How does a small protein grip a surface that is both oily and charged? The target, a pyridoxamine 5'-phosphate oxidase-related FMN-binding protein from the Patescibacteria group, offers helices on which leucines and phenylalanines lie among lysines and glutamates. A binder must cover the hydrocarbon without stranding charges away from water.

Target sequence: MAIDVQKLAKEILESNQYMTIGSAGKNGTAWVSPVVYAYDNDLNLYFVSHIRSKHCVNIGQNKSVAVAIFDSHQLIGDGVGLQIEGTAKRVTLLEIPEVSLTYFKRTYPYARATKSFNTGLKKLLNENTYRLYKIAPSKIWMNDPNSIIDERIEINKEYLRP

Starting binder, a 73-residue minibinder: MSKKKRDLYIKFLSIILKDVEDPKIKEEIQNLIDDIKNKDLDKSEVQERIVKIMKMVLDDEDDDDDDDDDLFR

Backbone model:
């Protein structure tokens, strides 16, 4: 029987802690940034970064981003991962109650305990250091594990919802 | 305001309440939780009071937190 690609895509999303963001500024110079992610039922991705990081500067100039999520310890030849197209922006103050609950209360597969929700929130509310960001996905792709060539299969995000 | 949104705000505020030490801020948080439960507040009033509470948390800040590695990586 063929491998269920929808189930596998969901497992990749749930079992990883870092995503790699591809960003580019106004002139199109590419940059990649591994960051910790959380996600919601609409498959928006959330991360925290310093506002002057290169990917956050890029996002401020160009909202278009790409994302890879994968386990780098997979056997060579068996590797699968998610490739995501989307747009990124800062989370507004009004969005923070919902987004901070999503980000800080996510059950991470390998996390040490989260230290303090208030400490994290205080640092986010410091306007000159760190912010929450949201990536809204437009398309989600996965390697086709049932193909021997390097084909991609588009994942319907409705099937990835819990 | 919908029940789902009300429950989300109560959950958010309850988490902050556990970690806040300033009694003035604790009182403001508890009063908002009680008002959300017991009054029919409109969404904009709840949002304005949440923003006020979050700004009070900034003003009550203490720079002695040395253990923040999980937040940023």
């Amino acid at each position: 029987m063929a491998i269920d690609v929808q189930k596998l895509a969901k497992e990749i999303l749930e079992s990883n802690q870092y995503m790699t963001i591809g960003s580019a500024g106004k002139n199109g110079t590419a940059w990649v940034s591994p960051v910790v992610y959380a996600y919601d039922n609409d498959l928006n991705l959330y991360f925290v970064s310093h506002i002057r990081s290169k990917h956050c500067v890029n996002i401020g100039q160009n909202k278009s981003v790409a994302v890879a999520i994968f386990d780098s310890h997979q056997l060579i030849g068996d590797g699968v991962g998610l490739q995501i197209e989307g747009t990124a922006k800062r989370v507004t103050l009004l969005e923070i109650p919902e987004v901070s609950l999503t980000y800080f209360k996510r059950t991470y597969p390998y996390a040490r305990a989260t230290k303090s929700f208030n400490t994290g929130l205080k640092k986010l509310l410091n306007e000159n250091t760190y912010r929450l960001y949201k990536i809204a996905p437009s398309k989600i792709w996965m390697n086709d594990p049932n193909s021997i060539i390097d084909e991609r299969i588009e994942i319907n995000k409705e099937y990835l919802r819990p | 305001m919908s029940k789902k949104k009300r429950d989300l705000y109560i959950k958010f505020l309850s988490i902050i309440l556990k970690d806040v030490e300033d009694p003035k801020i604790k009182e403001e948080i508890q009063n908002l939780i009680d008002d959300i439960k017991n009054k029919d507040l409109d969404k904009s009033e709840v949002q304005e009071r949440i923003v006020k509470i979050m700004k009070m948390v900034l003003d009550d800040e203490d720079d002695d937190d040395d253990d923040d590695d999980d937040l940023f990586r």

The binder's first and third helices lie against target residues including Leu93, Pro97, Leu101, Phe117, Leu121 and Leu125, and an acidic tail follows. All structures and outcomes here are computed, and none has been checked by experiment. Every swap is in the binder, and each variant is compared with the reference, the best design so far.

What comes of changing aspartate 70 to tyrosine, at a tail position with no steady target contact?

Prediction: The modelled interface is about as good, and the reference stays. The binder shifts, and Tyr70 touches target Thr114 and hydrogen-bonds to the backbone of Ala113, without evident benefit.

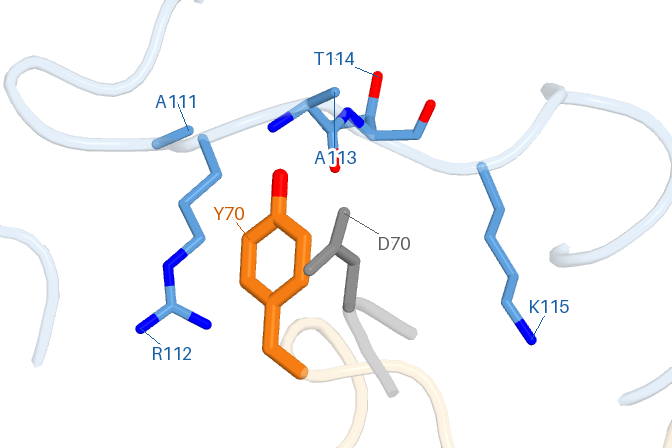
Aspartate 70 to tyrosine near target Ala113 and Thr114, with the old side chain gray, the new one orange and target residues blue. Throughout, dashed lines are the polar contacts of just the one model drawn; the text follows the consensus of the predictions, so the two can differ.

What about leucine 8 to glutamine, lysine 11 to arginine, glutamine 47 to leucine and phenylalanine 72 to tryptophan? Leu8 rests on target Pro97, Glu98 and Leu101, Lys11 grazes Leu101, Gln47 meets Leu94, and Phe72 has no lasting partner.

Prediction: The calculation disfavors the set, which is dropped. No reliable placement emerges. Losing hydrocarbon at position 8 may contribute, but the swaps cannot be separated.

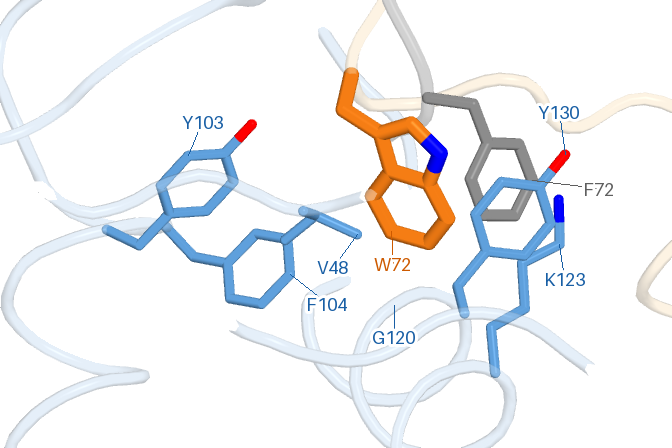
Phenylalanine 72 to tryptophan, with target Val48, Phe104 and Tyr130.

Ile15, in the first helix, leans on target Phe117. What follows from isoleucine 15 to serine?

Prediction: Predicted binding is stronger, and this becomes the reference. Serine still touches Phe117, so the contacts do not explain the gain. Perhaps a small polar group suits a spot near target Lys105.

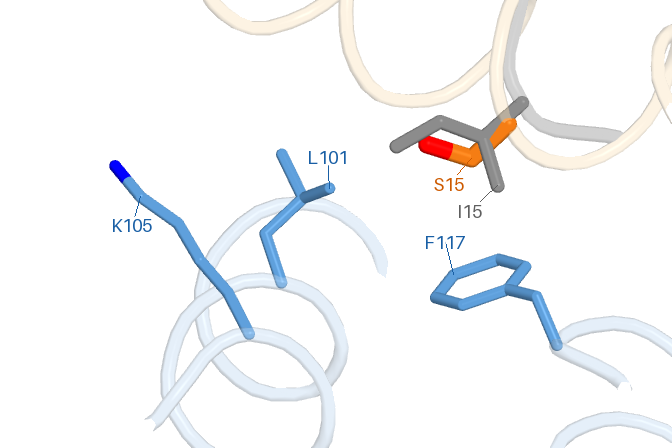
Isoleucine 15 to serine, with target Leu101, Lys105 and Phe117.

How do phenylalanine 12 to tyrosine, isoleucine 16 to leucine, aspartate 68 to glutamine and aspartate 69 to lysine fare? Phe12 covers target Pro97, Leu101 and Phe117. Ile16 touches Phe117 and Leu121 and hydrogen-bonds to Asn118 through backbone, while neither aspartate has a steady partner.

Prediction: The swaps are predicted to destabilize the complex greatly and are discarded. The binder's position becomes uncertain. Burying a hydroxyl at position 12 is one possible cost.

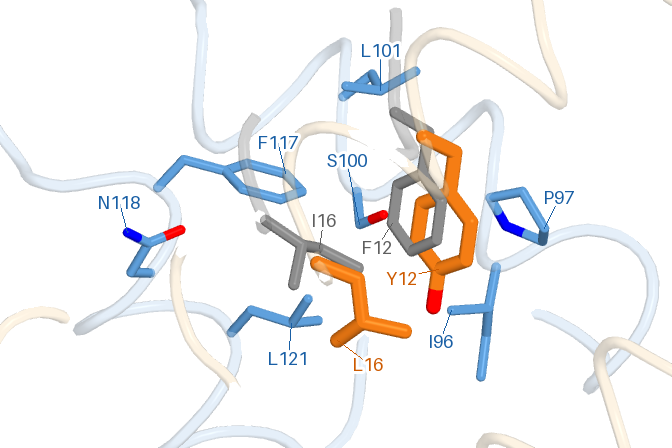
Phenylalanine 12 to tyrosine and isoleucine 16 to leucine, with target Pro97, Leu101, Phe117 and Leu121.

Suppose the swaps are leucine 8 to tyrosine, phenylalanine 12 to leucine and aspartate 68 to glutamate? Leu8 touches target Pro97 and Glu98, Phe12 covers the same oily patch, and Asp68 is free.

Prediction: The modelled interface deteriorates sharply, leaving the reference in place. No dependable pose is found. Leucine adds no hydroxyl, so shape may matter at position 12, though Tyr8 could also be responsible.

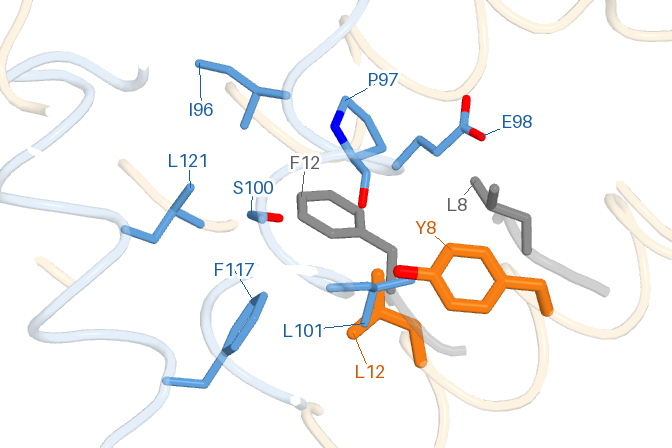
Phenylalanine 12 to leucine and leucine 8 to tyrosine, overlaid on the earlier pose near target Pro97, Glu98 and Leu101.

Does leucine 71 to valine matter, at a tail position without a steady partner?

Prediction: The predicted effect is neutral, and leucine stays. Valine finds no partner either, while the binder shifts and its Leu58 leaves target Leu125.

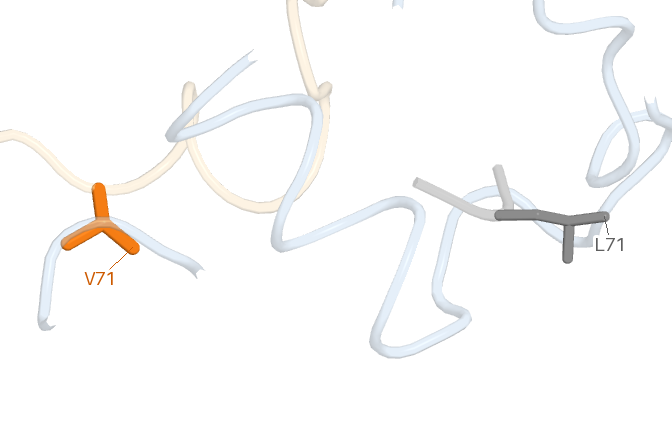
Leucine 71 to valine, with the old binder overlaid on the new pose and no target residue close enough to draw.

And aspartate 67 to glutamate, at another unattached tail position?

Prediction: The calculation favors this variant, making it the reference. The pose moves, but Glu67 makes no steady contact, so the gain is unexplained.

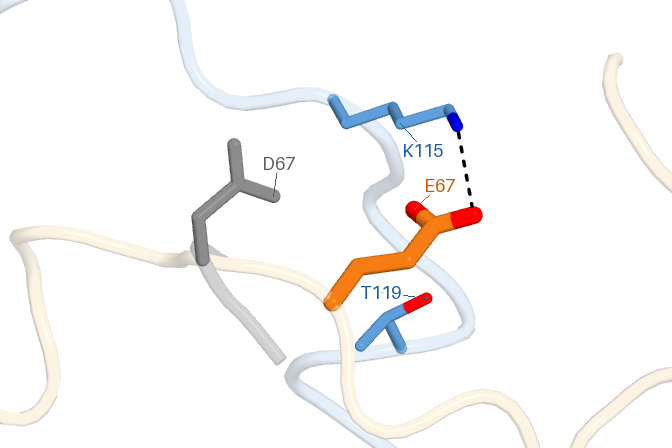
Aspartate 67 to glutamate near target Lys115 and Thr119, with the old binder overlaid on the new pose.

Lys11 now lies against target Leu101. What does lysine 11 to leucine do?

Prediction: Predicted binding is weaker, so lysine is kept. Leu11 still touches Leu101, but the binder shifts, its Phe12 trades target Leu101 and Phe117 for Ile96, and its Ile16 loses the bond to Asn118. Disturbing these contacts probably outweighs the new ones.

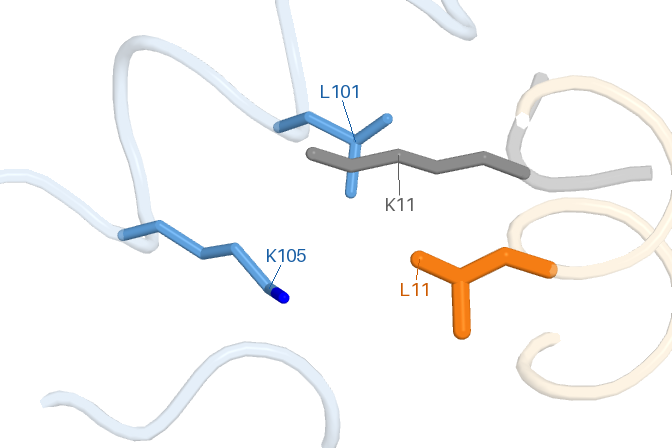
Lysine 11 to leucine near target Leu101 and Lys105, with the old binder overlaid on the new pose.

What happens with isoleucine 16 to methionine, valine 57 to phenylalanine and leucine 58 to alanine? Ile16 meets target Phe117, Asn118 and Leu121. In the third helix, Val57 has no steady contact and Leu58 touches target Leu125 and Asn126.

Prediction: The modelled interface improves, and all three swaps carry forward. Met16 keeps Leu121 and the backbone bond to Asn118, and Ala58 keeps Leu125. Phe57 reaches target Asn118, Leu121 and Lys122, and binder Asp60 gains a salt bridge to Lys122. The ring plausibly fills empty space, though its share is not isolated here.

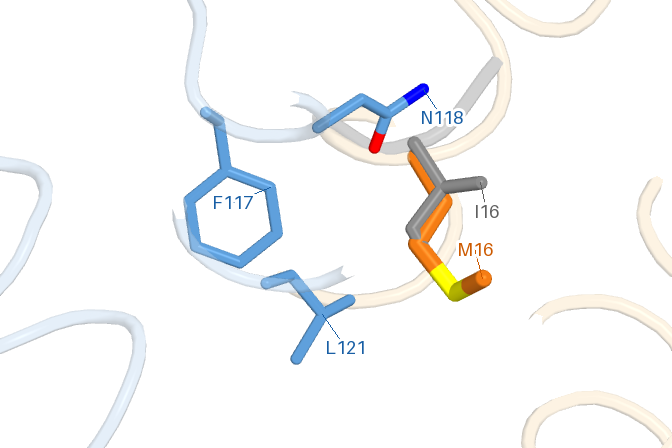
Isoleucine 16 to methionine, with target Phe117, Asn118 and Leu121.

Asp62, in the tail, only brushes target Lys122. How does aspartate 62 to serine compare?

Prediction: Predicted binding is essentially unchanged, and the reference holds. Serine brushes the same lysine, suggesting that this charge contributes little.

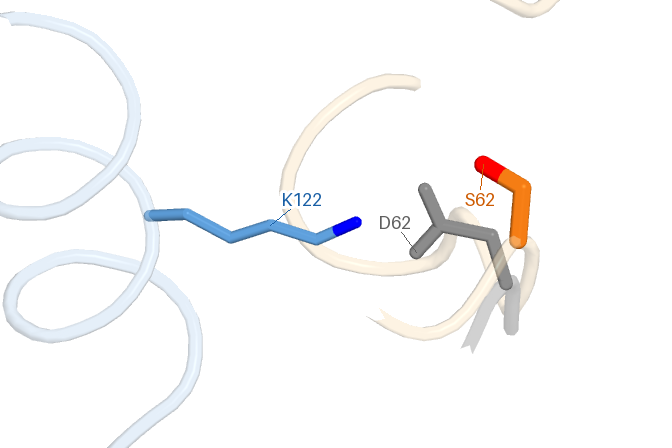
Aspartate 62 to serine, with target Lys122.

What of aspartate 19 to tyrosine, phenylalanine 57 to tyrosine, aspartate 62 to asparagine and glutamate 67 to arginine? Asp19 touches target Asn118, and Phe57 covers Asn118, Leu121 and Lys122. Asp62 and Glu67 graze Lys122 and Lys115, respectively.

Prediction: The predicted effect is negative, and the set is abandoned. Tyr19 still touches Asn118, and Tyr57 hydrogen-bonds to it, but binder Met16 loses its own bond there. Arg67 has no steady partner. The new bonds may merely displace an old one, and removing acids near lysines may also cost something.

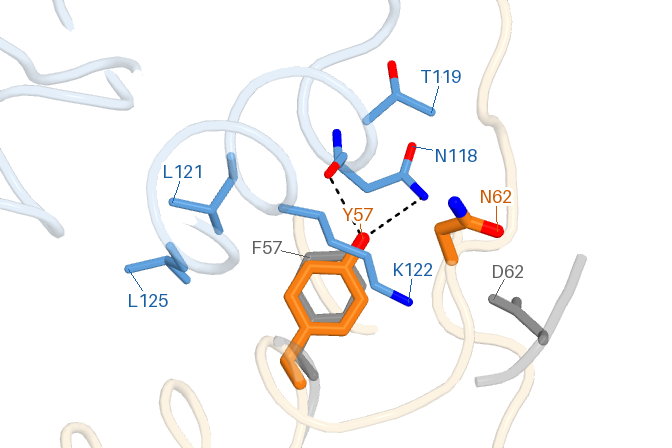
Phenylalanine 57 to tyrosine and aspartate 62 to asparagine, with target Asn118, Leu121 and Lys122.

Where do aspartate 19 to glutamate, aspartate 60 to serine, aspartate 62 to glutamate and aspartate 63 to proline lead? Asp19 meets target Asn118, Asp60 forms a salt bridge with Lys122, Asp62 grazes that lysine, and Asp63 is unattached.

Prediction: Together they are predicted to stabilize the complex, giving a new reference. Glu19 hydrogen-bonds to target Ser116. Binder Ser60 and Ala58 make backbone hydrogen bonds with Lys122, Glu62 lies against it, and Pro63 barely reaches it. Binder Asp69 pairs with target Lys123. Longer acids and a stiffer loop may both help.

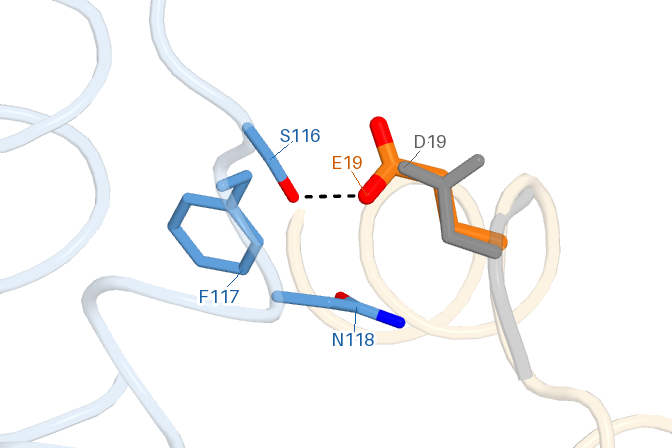
Aspartate 19 to glutamate, with target Ser116, Phe117 and Asn118.

How does the binder take leucine 8 to tyrosine, phenylalanine 12 to tyrosine and glutamate 19 to glutamine? Leu8 touches target Glu98, Phe12 covers Pro97, Leu101, Phe117 and Leu121, and Glu19 bonds to Ser116.

Prediction: The calculation strongly disfavors the trio, which is not kept. The binder has no trustworthy pose. Both tyrosines have appeared in other heavy losses, so either could be a poor fit.

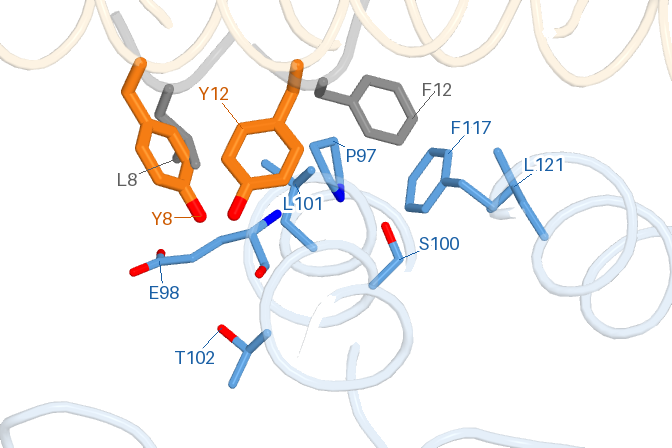
Phenylalanine 12 to tyrosine and leucine 8 to tyrosine, overlaid on the earlier pose near target Pro97, Glu98 and Leu101.

What about lysine 5 to tryptophan, phenylalanine 12 to methionine, aspartate 68 to alanine and aspartate 70 to phenylalanine? Lys5 skims target Glu98, and Phe12 fills its usual patch. Both aspartates now form salt bridges with target Arg112, and Asp68 also with Lys115.

Prediction: Predicted binding is far weaker, and the reference stands. The model cannot place this variant reliably. Replacing Phe12 is the common thread in the large losses, although removing salt bridges could also matter.

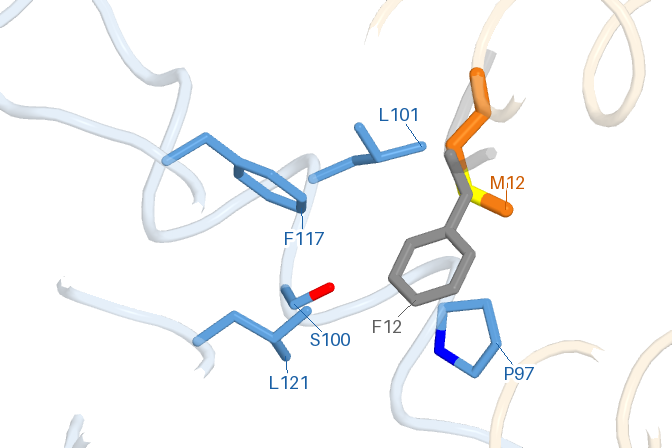
Phenylalanine 12 to methionine, overlaid on the earlier pose near target Pro97, Leu101 and Phe117.

Phe57 lies across target Asn118, Leu121 and Lys122. What does phenylalanine 57 to valine do alone?

Prediction: The modelled interface deteriorates, so phenylalanine remains. Valine scarcely reaches Asn118 and Lys122 and misses Leu121, and binder Ala58 loses its bond to Lys122. This single swap supports the idea that the ring fills useful space.

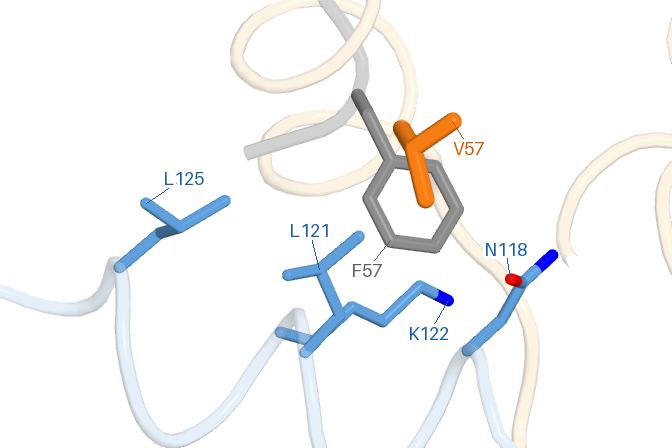
Phenylalanine 57 to valine, with target Asn118, Leu121 and Lys122.

What results from lysine 11 to leucine, serine 15 to methionine and proline 63 to tryptophan? Lys11 touches target Leu101, Ser15 meets Phe117 and now hydrogen-bonds to Lys105, and Pro63 skims Asn118, Thr119 and Lys122.

Prediction: The swaps are predicted to destabilize the complex and are set aside. Leu11 keeps its partner and Trp63 packs more fully, but Met15 touches Lys105 without the hydrogen bond. That loss may matter, though Leu11 was already disfavored alone.

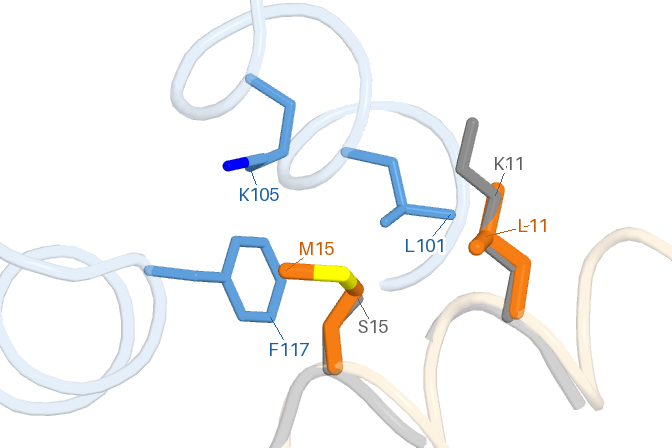
Serine 15 to methionine and lysine 11 to leucine, with target Leu101, Lys105 and Phe117.

How do glutamate 19 to asparagine, aspartate 68 to tryptophan and leucine 71 to tyrosine compare? Glu19 bonds to target Ser116, Asp68 pairs with Arg112 and Lys115, and Leu71 now nestles among Tyr103, Phe104, Tyr108 and Lys115.

Prediction: The predicted effect is negligible, and the reference is retained. Asn19 loses Ser116, and Tyr71 loses Phe104. Trp68 gives up its salt bridges but covers target Phe104 and hydrogen-bonds to Thr119, so gains and losses may cancel.

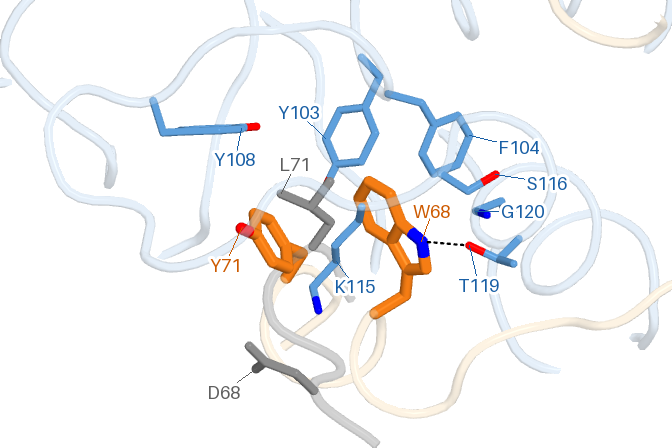
Leucine 71 to tyrosine and aspartate 68 to tryptophan, with target Tyr103, Phe104, Lys115 and Thr119.

The best design is therefore the reference that introduced Glu19, Ser60, Glu62 and Pro63, which also carries Ser15, Met16, Phe57, Ala58 and Glu67. Its interface is modelled with confidence, and its predicted binding is far stronger than at the start.

Final binder: MSKKKRDLYIKFLSSMLKEVEDPKIKEEIQNLIDDIKNKDLDKSEVQERIVKIMKMFADSEEPDDDEDDDLFR

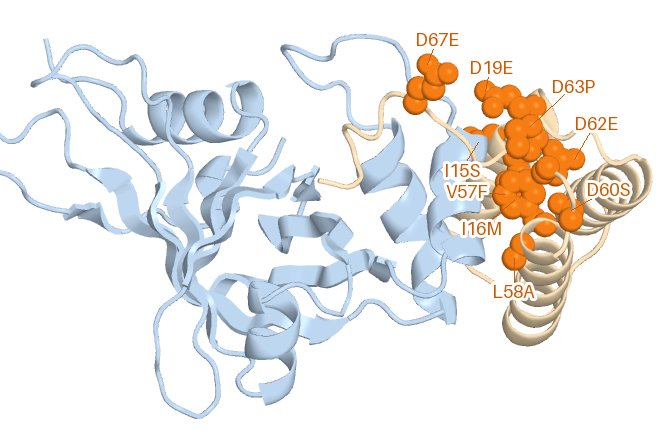
The final complex, with the target pale blue, the binder pale orange and side chains that differ from the start as orange spheres.

So what does this target want? The predictions favor phenylalanine at binder position 12, over target Pro97, Leu101, Phe117 and Leu121, and another at 57, against Leu121 and Lys122. The case for Phe57 includes a single swap, whereas Phe12 was only replaced alongside other residues. Binder Met16 and Met54 extend the oily cover to target Leu121 and Leu125.

At the edges, the predictions favor lysine at binder position 11 and a small polar serine at 15, with glutamate at 19 in the best combination. The tail offers acids to target Arg112, Lys115 and Lys123 and tucks Leu71 and Phe72 against Phe104, though it tolerates several swaps. The calculations argue against replacing Phe12, shrinking Phe57 or putting leucine at 11, and more tentatively against tyrosine or glutamine at 8.